The starting design is a nanobody of 125 residues, modelled against a Panacea domain-containing protein from Helicobacter pylori.

Target sequence: MKALDAAKILINLSLDNQKPITNLKLQKMLYIAQAESDSKLIKEDFQAWDYGPVIPDVYRNFCINGSTPITKREEIPNNKYRII

Starting nanobody: QVQLVESGGGLVQAGGSLRLACIASGRIPDDTLVAWFRQAPGKEREFVAAISWRKGTTYYGESVKGRFTISRDNAKNTVYLQMNRLKPEDTAVYFCAALRLVDLDDGDVILSVFWGQGTQVTVSS

The predicted pose of the binder on its target:
């Protein structure tokens, strides 16, 4: 799956359970999910940064939060339905 | 520790239907996301669908949207994947996973992931 979609799901899970996470924790959680799937879950490659493995596109998407927890619920395009 | 067992896989003709079940060995905590993934030989593992345990919020992969429906039965600690209008490209091993946010003693929050062993779905033309 795309890393950004996985990230948005994890953010929404964290908010729904009153456990907001930082951008750095989000990267660590994505790495754990990838490792537990035998490196088959996430399409994008991790890069080695000073604080650990990072997917740059996900990091850039949430870097506006700095070191503070992410508090904005995400809209996931593949979860949109046509309501007629 | 929660253990997950998948069932309901098998051989089906194109256009047919199957219903997968992901059965937990114990009570599923409210902060759990239960997800289905699939993997064909030589392919990447693909997200299929997910449901949050507390709110029942559903998520679908683009390739299965409109054909597959994820649901839960809280009383049975079970998540279902109803697969309709099956195509040969749906052939894969289907994995159930439970993703949980865990509070650590130092105030940190981590992700705990548990995978089932998988069930084979084969769709013949």
């Amino acid at each position: 799956m795309k890393a950004l979609d996985a990230a948005k799901i994890l953010i929404n899970l964290s908010l729904d359970n009153q456990k907001p996470i930082t951008n750095l924790k989000l990267q660590k959680m994505l790495y754990i999910a990838q490792a537990e799937s035998d490196s088959k879950l996430i399409k994008e490659d991790f890069q080695a940064w000073d604080y650990g493995p990072v997917i740059p596109d996900v990091y850039r998407n949430f870097c506006i939060n700095g070191s503070t927890p992410i508090t904005k619920r995400e809209e996931i395009p593949n979860n949109k339905y046509r309501i007629i | 520790q929660v253990q997950l067992v998948e069932s309901g896989g098998g051989l089906v003709q194109a256009g047919g239907s199957l219903r997968l079940a992901c059965i937990a060995s114990g009570r599923i905590p409210d902060d759990t996301l239960v997800a289905w993934f699939r993997q064909a030989p030589g392919k990447e593992r693909e997200f299929v669908a997910a449901i949050s345990w507390r709110k029942g919020t559903t998520y679908y992969g683009e390739s299965v949207k409109g054909r597959f429906t994820i649901s839960r039965d809280n009383a049975k600690n079970t998540v279902y994947l109803q697969m309709n209008r099956l195509k040969p490209e749906d052939t894969a091993v289907y994995f159930c996973a439970a993703l949980r946010l865990v509070d650590l003693d130092d105030g940190d929050v981590i992700l705990s992931v548990f995978w089932g062993q998988g069930t084979q779905v084969t769709v013949s033309s």

Residues are numbered sequentially along each chain, not by an antibody scheme. Every structure here is a model, and every statement about binding is a prediction drawn from the modelled interface, not a measurement.

The nanobody engages the target with all three CDR loops and part of its framework. In CDR3, Leu101, Val109 and Leu111 cover a hydrophobic patch around target Leu10, Leu13, Met29 and Ala33, while Asp103 and Asp108 pair with target Lys19 and Lys25. CDR1 and CDR2 meet the target from Ile9 to Lys19, and framework Phe37 and Trp115 rest near target Leu41 and Ser37. Each step modifies the incumbent, the best design so far, and is judged against it.

The T58R+V113H variant is predicted to bind less strongly than the starting design. Binder Val113 packs against target Glu36, whereas Thr58 only grazes target Asn79. Both replacements are larger and may be hard to accommodate, but the variant has no reliable pose in which to check.

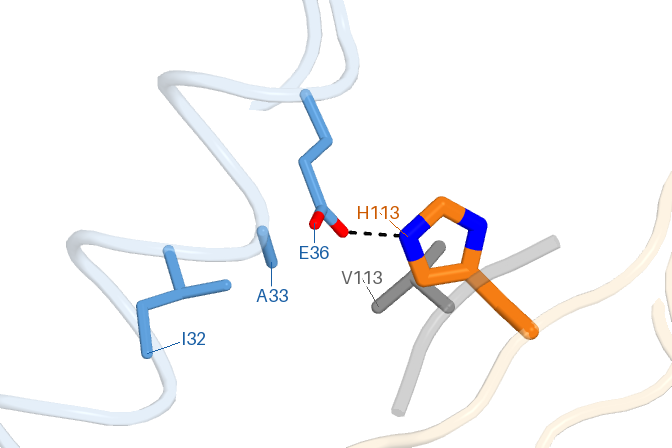
V113H near target Ile32, Ala33 and Glu36, with the old side chain gray, the new one orange and target residues blue. Throughout, dashed lines are the polar contacts of just the one model drawn; the description keeps to bonds found in a majority of the models.

With D30G+D31P+Y59F, the predicted verdict is impaired binding. In the incumbent, Asp30 brushes target Asn17, Asp31 forms a salt bridge with target Lys19, and Tyr59 lies against target Ile9, Ile76 and Asn79. The variant cannot be placed confidently. Proline removes a charge and constrains the backbone, making it a plausible but unproven culprit.

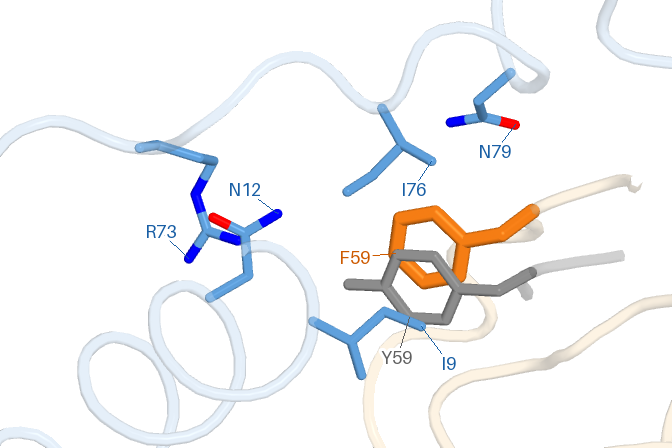
Y59F beside target Ile9, Asn12, Arg73, Ile76 and Asn79.

The computed binding call for K55A+L101F is a gain, and both replacements carry forward. Binder Lys55 pairs with target Asp16 but also sits near the positive target Arg73; alanine still touches Asp16 and may relieve that repulsion. Leu101 contacts target Leu13, Ser14, Lys19 and Met29, whereas Phe101 settles on Leu10 and Met29. The pose shifts: binder Ser52 and Thr57 gain hydrogen bonds to target Asp16, and Asp103 loses its salt bridge. Neither replacement can claim the gain alone.

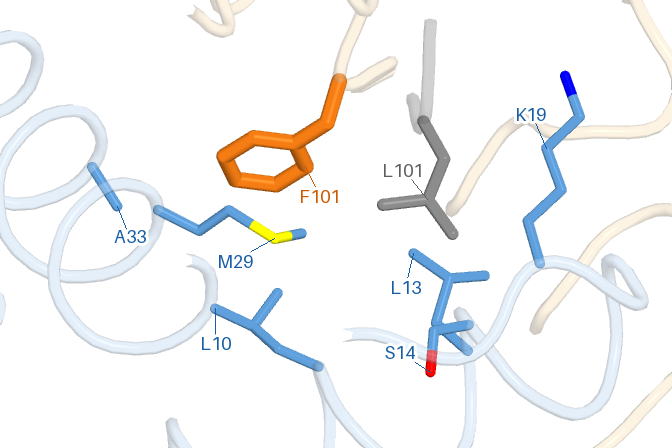
L101F among target Leu10, Leu13, Ser14, Lys19, Met29 and Ala33.

If D30S+T58W+Y59F is introduced, binding is expected to stay about the same, so the incumbent stays. Binder Ser30 is as peripheral as the aspartate, and Trp58 adds contact with target Asn78, while Thr57 loses a hydrogen bond to target Arg73. Phe59 keeps the tyrosine's contacts with target Ile9, Asn12 and Ile76, suggesting that the ring does most of the work in this pose.

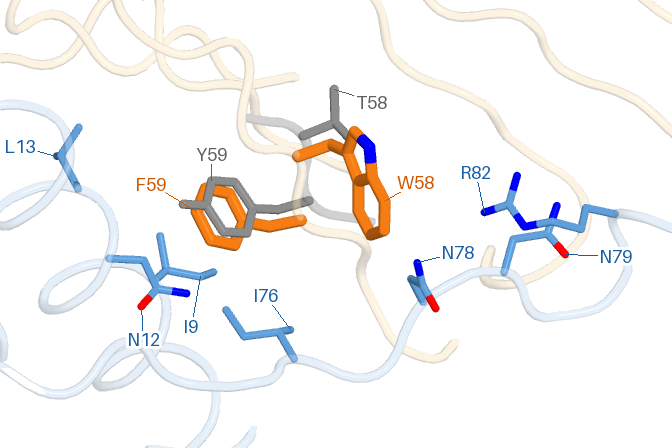
Y59F and T58W near target Ile9, Asn12, Ile76 and Asn78.

The binder bearing A55V+I110D is predicted to hold the target better, and becomes the incumbent. Val55 rests on target Asp16 as alanine does, and Asp110, like isoleucine, hardly reaches target Ile32. Valine offers more packing surface and aspartate suits a lysine-rich neighbourhood, but the contacts do not explain the gain.

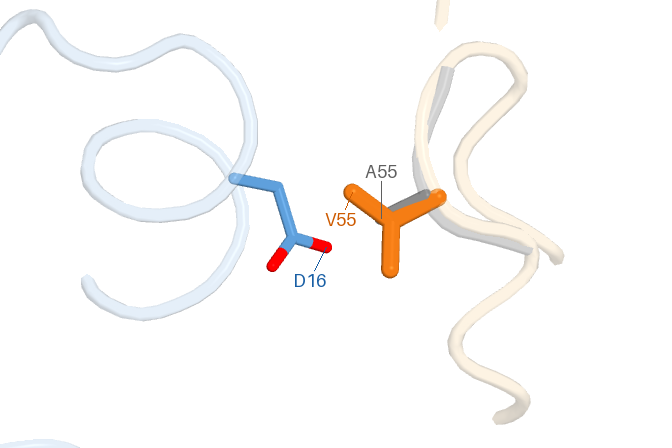
A55V next to target Asp16.

The D30H+R54H+Y59V variant is predicted to bind far less strongly, and yields no dependable pose. Binder Asp30 and Arg54 make only glancing contacts in the incumbent, whereas Tyr59 covers target Ile9, Asn12 and Ile76. Valine may be too short to span that surface, although its effect is not isolated.

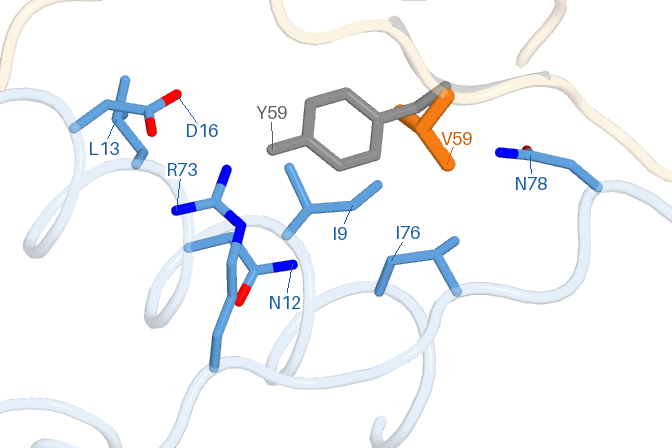
Y59V laid onto the earlier design's pose, near target Ile9, Asn12 and Ile76.

With D31V+S52V, the predicted verdict is severe impairment. Binder Asp31 touches target Asn17 and hydrogen-bonds to it through the backbone, while Ser52 hydrogen-bonds to target Asp16. Valine puts branched, nonpolar groups at both polar contacts, a possible reason why no convincing pose emerges.

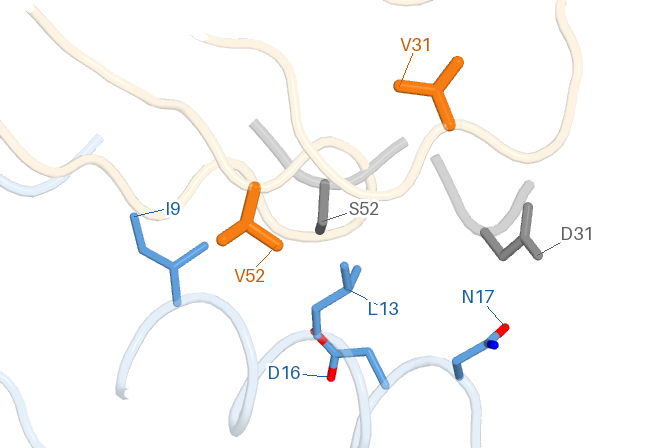
S52V and D31V near target Leu13, Asp16 and Asn17.

The computed call for D31K+S52Y is a large loss, again without a trustworthy pose. The same contacts with target Asn17 and Asp16 are at stake. Binder Lys31 reverses a charge near target Lys19, and tyrosine has a hydroxyl but far more bulk than Ser52. Polarity alone seems insufficient for this pair of positions.

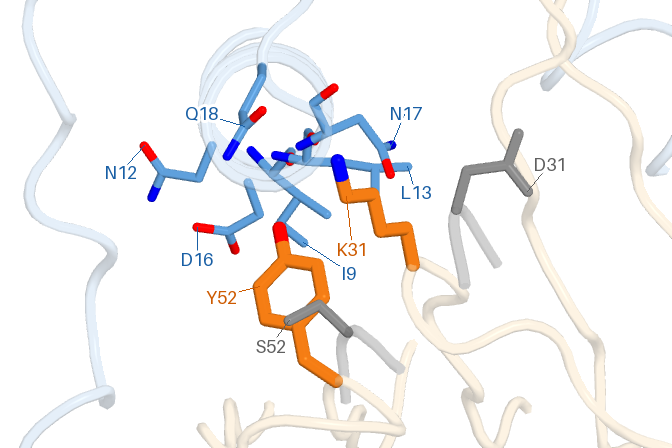
D31K and S52Y near target Asn12, Leu13, Asp16 and Asn17.

If D31P+T57L+T58I is introduced, binding is expected to weaken greatly. Binder Thr57 hydrogen-bonds to target Asp16 and Arg73, which a leucine side chain cannot do, and Thr58 only skims target Asn78. Proline again displaces Asp31 from beside target Asn17. Without a credible pose, the blame cannot be divided.

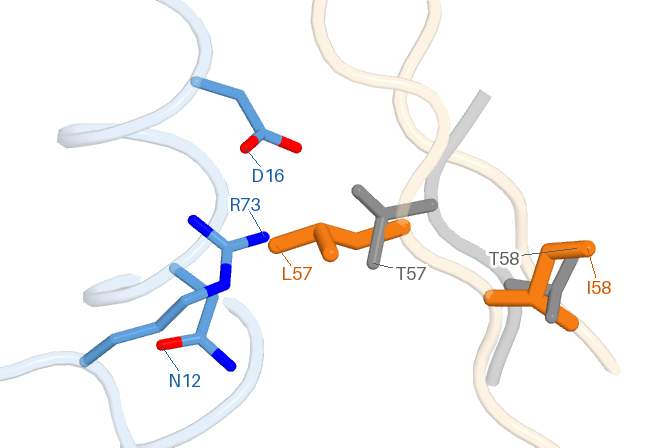
T57L and T58I laid onto the earlier design's pose, near target Asn12, Asp16 and Arg73.

The binder bearing R54K+F101L is predicted to stick better than the incumbent, and replaces it. Where Arg54 barely reaches the target, Lys54 hydrogen-bonds to target Gln18 and the backbone of Asp16. Leu101 returns to target Leu13, Ser14, Lys19 and Met29, giving up the phenylalanine's contacts with Leu10 and Ile32. The pose shifts, restoring binder Asp31's salt bridge to target Lys19 but costing Ser52 and Thr57 their bonds to target Asp16. Evidently the earlier gain does not establish phenylalanine as the better residue.

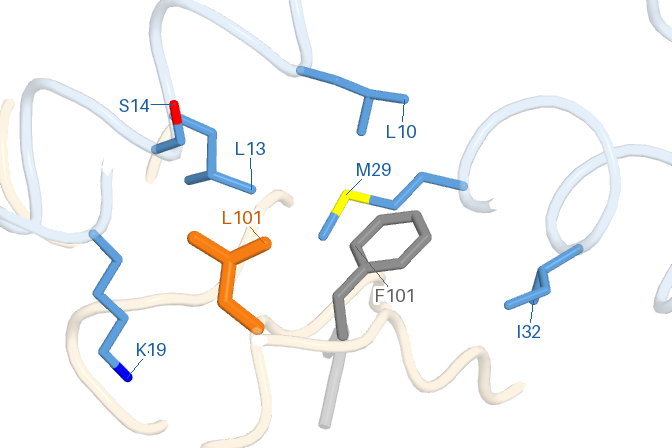
F101L among target Leu10, Leu13, Ser14, Lys19, Met29 and Ile32.

The D30L+L101W+L111W variant is expected to bind much less strongly. Binder Leu30 remains marginal, while both tryptophans keep the leucines' contacts. Trp101 even adds a backbone hydrogen bond to target Lys19, and Trp111 reaches target Ile32. However, framework Glu44 loses its bonds to target Ser39 and Lys40. Two large rings may crowd the patch, though the contacts alone do not account for so large a loss.

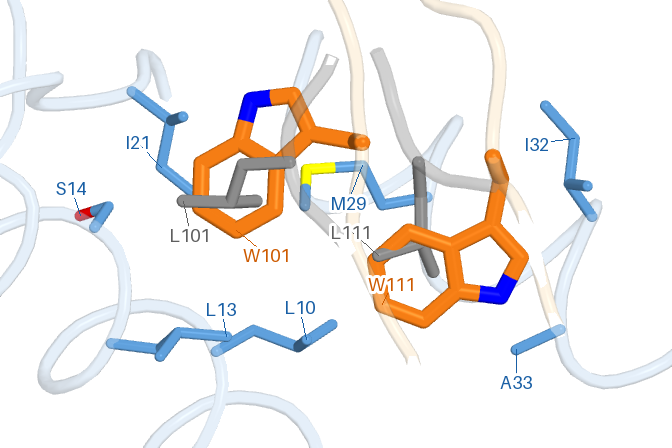
L101W and L111W against target Leu10, Leu13, Met29, Ile32 and Ala33.

With T32S+L104D, the predicted verdict is weaker binding. Binder position 32 only grazes target Leu13, and position 104 has no steady contact, before or after. The effect may be indirect: Asp110 gains a salt bridge to target Lys25, but Asp31 and Lys54 lose hydrogen bonds to target Asn17 and Asp16.

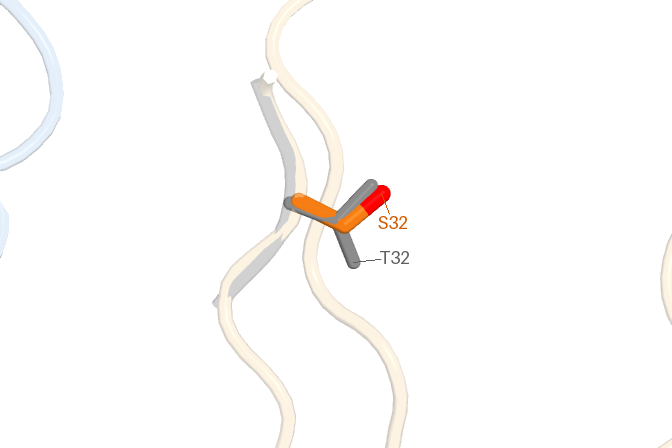
T32S, with no target residue close enough to be drawn.

The computed call for P29K+L99F is essentially no change, and neither replacement is kept. Binder position 29 stays clear of the target. Leu99 hardly touches target Leu13, whereas Phe99 packs against target Leu41. Framework Phe37, Arg45 and Trp115 gain contacts as Glu44 loses its own, so the changes may cancel.

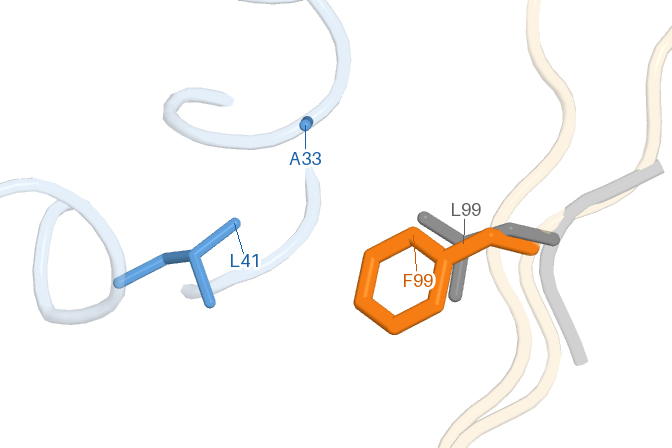
L99F near target Ala33 and Leu41.

If D108W+L111I is introduced, binding is expected to weaken. Binder Trp108 still lies against target Lys25 but cannot form the aspartate's salt bridge. Ile111 keeps target Met29 and Ala33 while trading Leu10 for Ile32. The lost charge pair is a reasonable suspect, though binder Glu44 also loses its contacts.

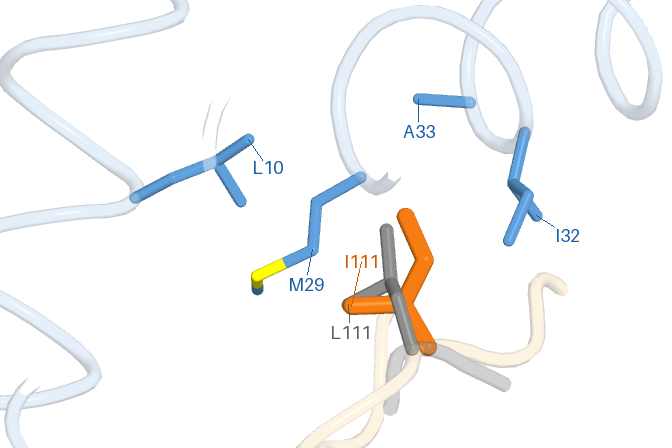
L111I among target Leu10, Met29, Ile32 and Ala33.

The binder bearing Y59R+D110E is predicted to hold the target far worse than the incumbent. Tyr59 packs on target Ile9 and Ile76 and hydrogen-bonds to Asn12; arginine abandons these for a salt bridge with target Asp16. Binder Asp110 pairs with target Lys28 in the incumbent, a bridge the longer glutamate fails to keep. The pose shifts, and binder Asp31 loses target Asn17 and Lys19. One new salt bridge appears poor compensation.

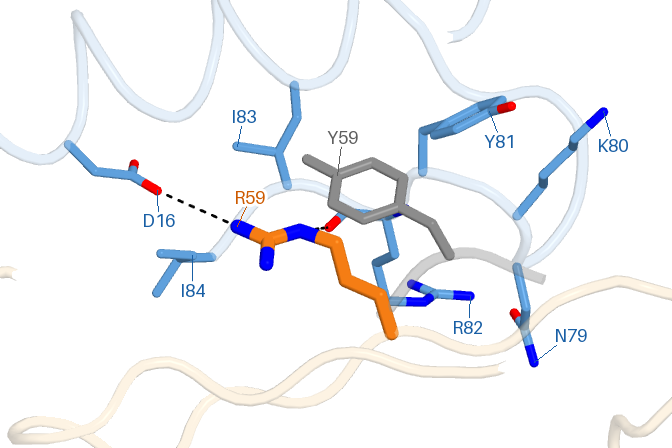
Y59R near target Asp16, Asn79, Lys80 and Tyr81.

The L99F+L104D+L111I variant is predicted to bind more strongly, and all three replacements carry forward. Phe99 again reaches target Leu41, Asp104 comes just within reach of target Lys25 and Lys28, and Ile111 keeps target Leu10 and Met29 while exchanging Ala33 for Ile32. Better hydrophobic fit and an extra negative charge near lysines could both contribute. Each replacement has appeared in a neutral or losing combination, so its value seems to depend on its companions.

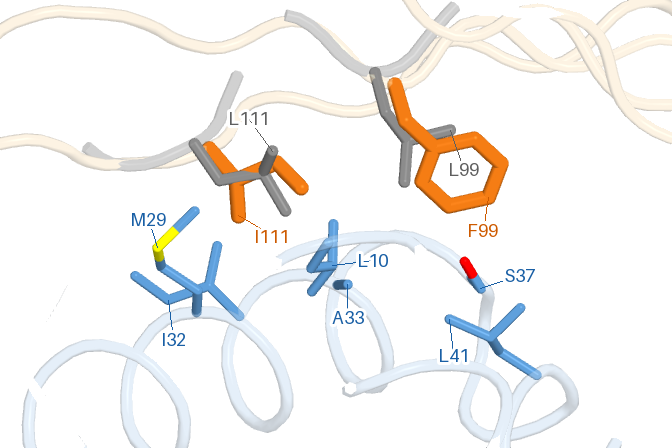
L111I and L99F near target Leu10, Met29, Ile32, Ala33 and Leu41.

With T32I+Y59H, the predicted verdict is impairment. Binder Ile32, like threonine, only brushes target Leu13. His59 keeps contact with target Ile9, Asn12 and Ile76 but lacks the tyrosine's hydrogen bond to Asn12. Binder Ser52 and Thr57 regain bonds to target Asp16, while Lys54 loses its bond there and Thr57 loses target Arg73. The smaller, more polar ring may fit less well.

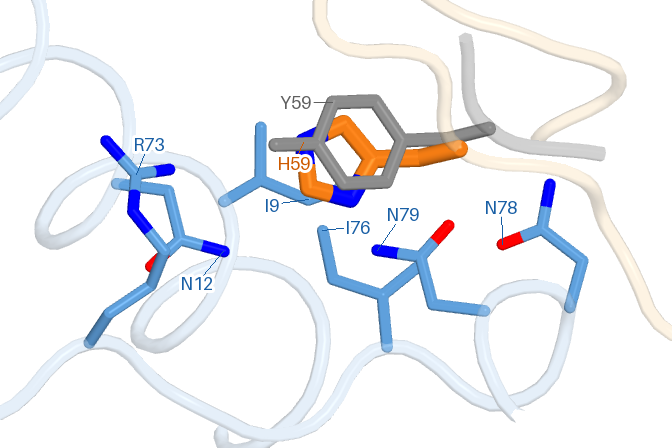
Y59H beside target Ile9, Asn12, Arg73 and Ile76.

The best design overall therefore carries R54K+K55V+L99F+L104D+I110D+L111I. It is predicted to bind far better than the start, with moderate confidence in the modelled interface.

Final nanobody: QVQLVESGGGLVQAGGSLRLACIASGRIPDDTLVAWFRQAPGKEREFVAAISWKVGTTYYGESVKGRFTISRDNAKNTVYLQMNRLKPEDTAVYFCAAFRLVDDDDGDVDISVFWGQGTQVTVSS

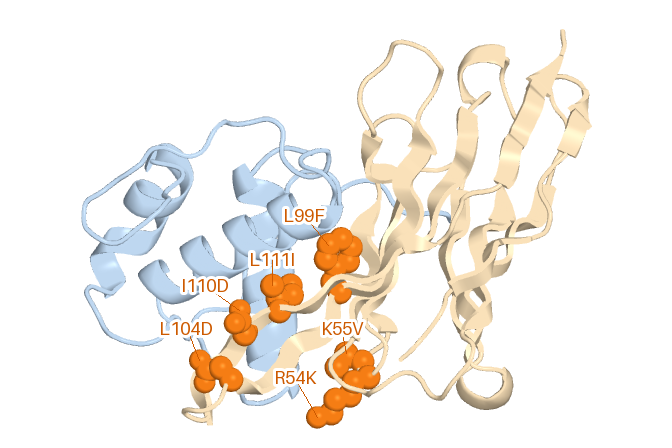
The whole final complex, with the target pale blue, the binder pale orange and side chains that differ from the start as orange spheres.

For this target, the predictions favor a hydrophobic centre bordered by well-placed charges. Medium-sized aliphatic residues at binder positions 101, 109 and 111 cover target Leu10, Leu13, Met29 and Ile32, with Phe99 and Phe37 on target Leu41 and Val113 and Trp115 along target Glu36 and Ser37. Aspartates at binder positions 31 and 103 meet target Lys19, and those at 108 and 110 meet target Lys25 and Lys28. In CDR2, the models favor Lys54, a small uncharged residue at 55, the small polar Ser52 and Thr57, and a six-membered aromatic ring at 59 against target Ile9 and Ile76.

The predictions disfavor replacing binder Asp31 or Asp108, enlarging Ser52, putting valine or arginine at 59, and placing tryptophans at both 101 and 111. Because every step combines replacements, these preferences are inferences about combinations, and none is established for a single residue.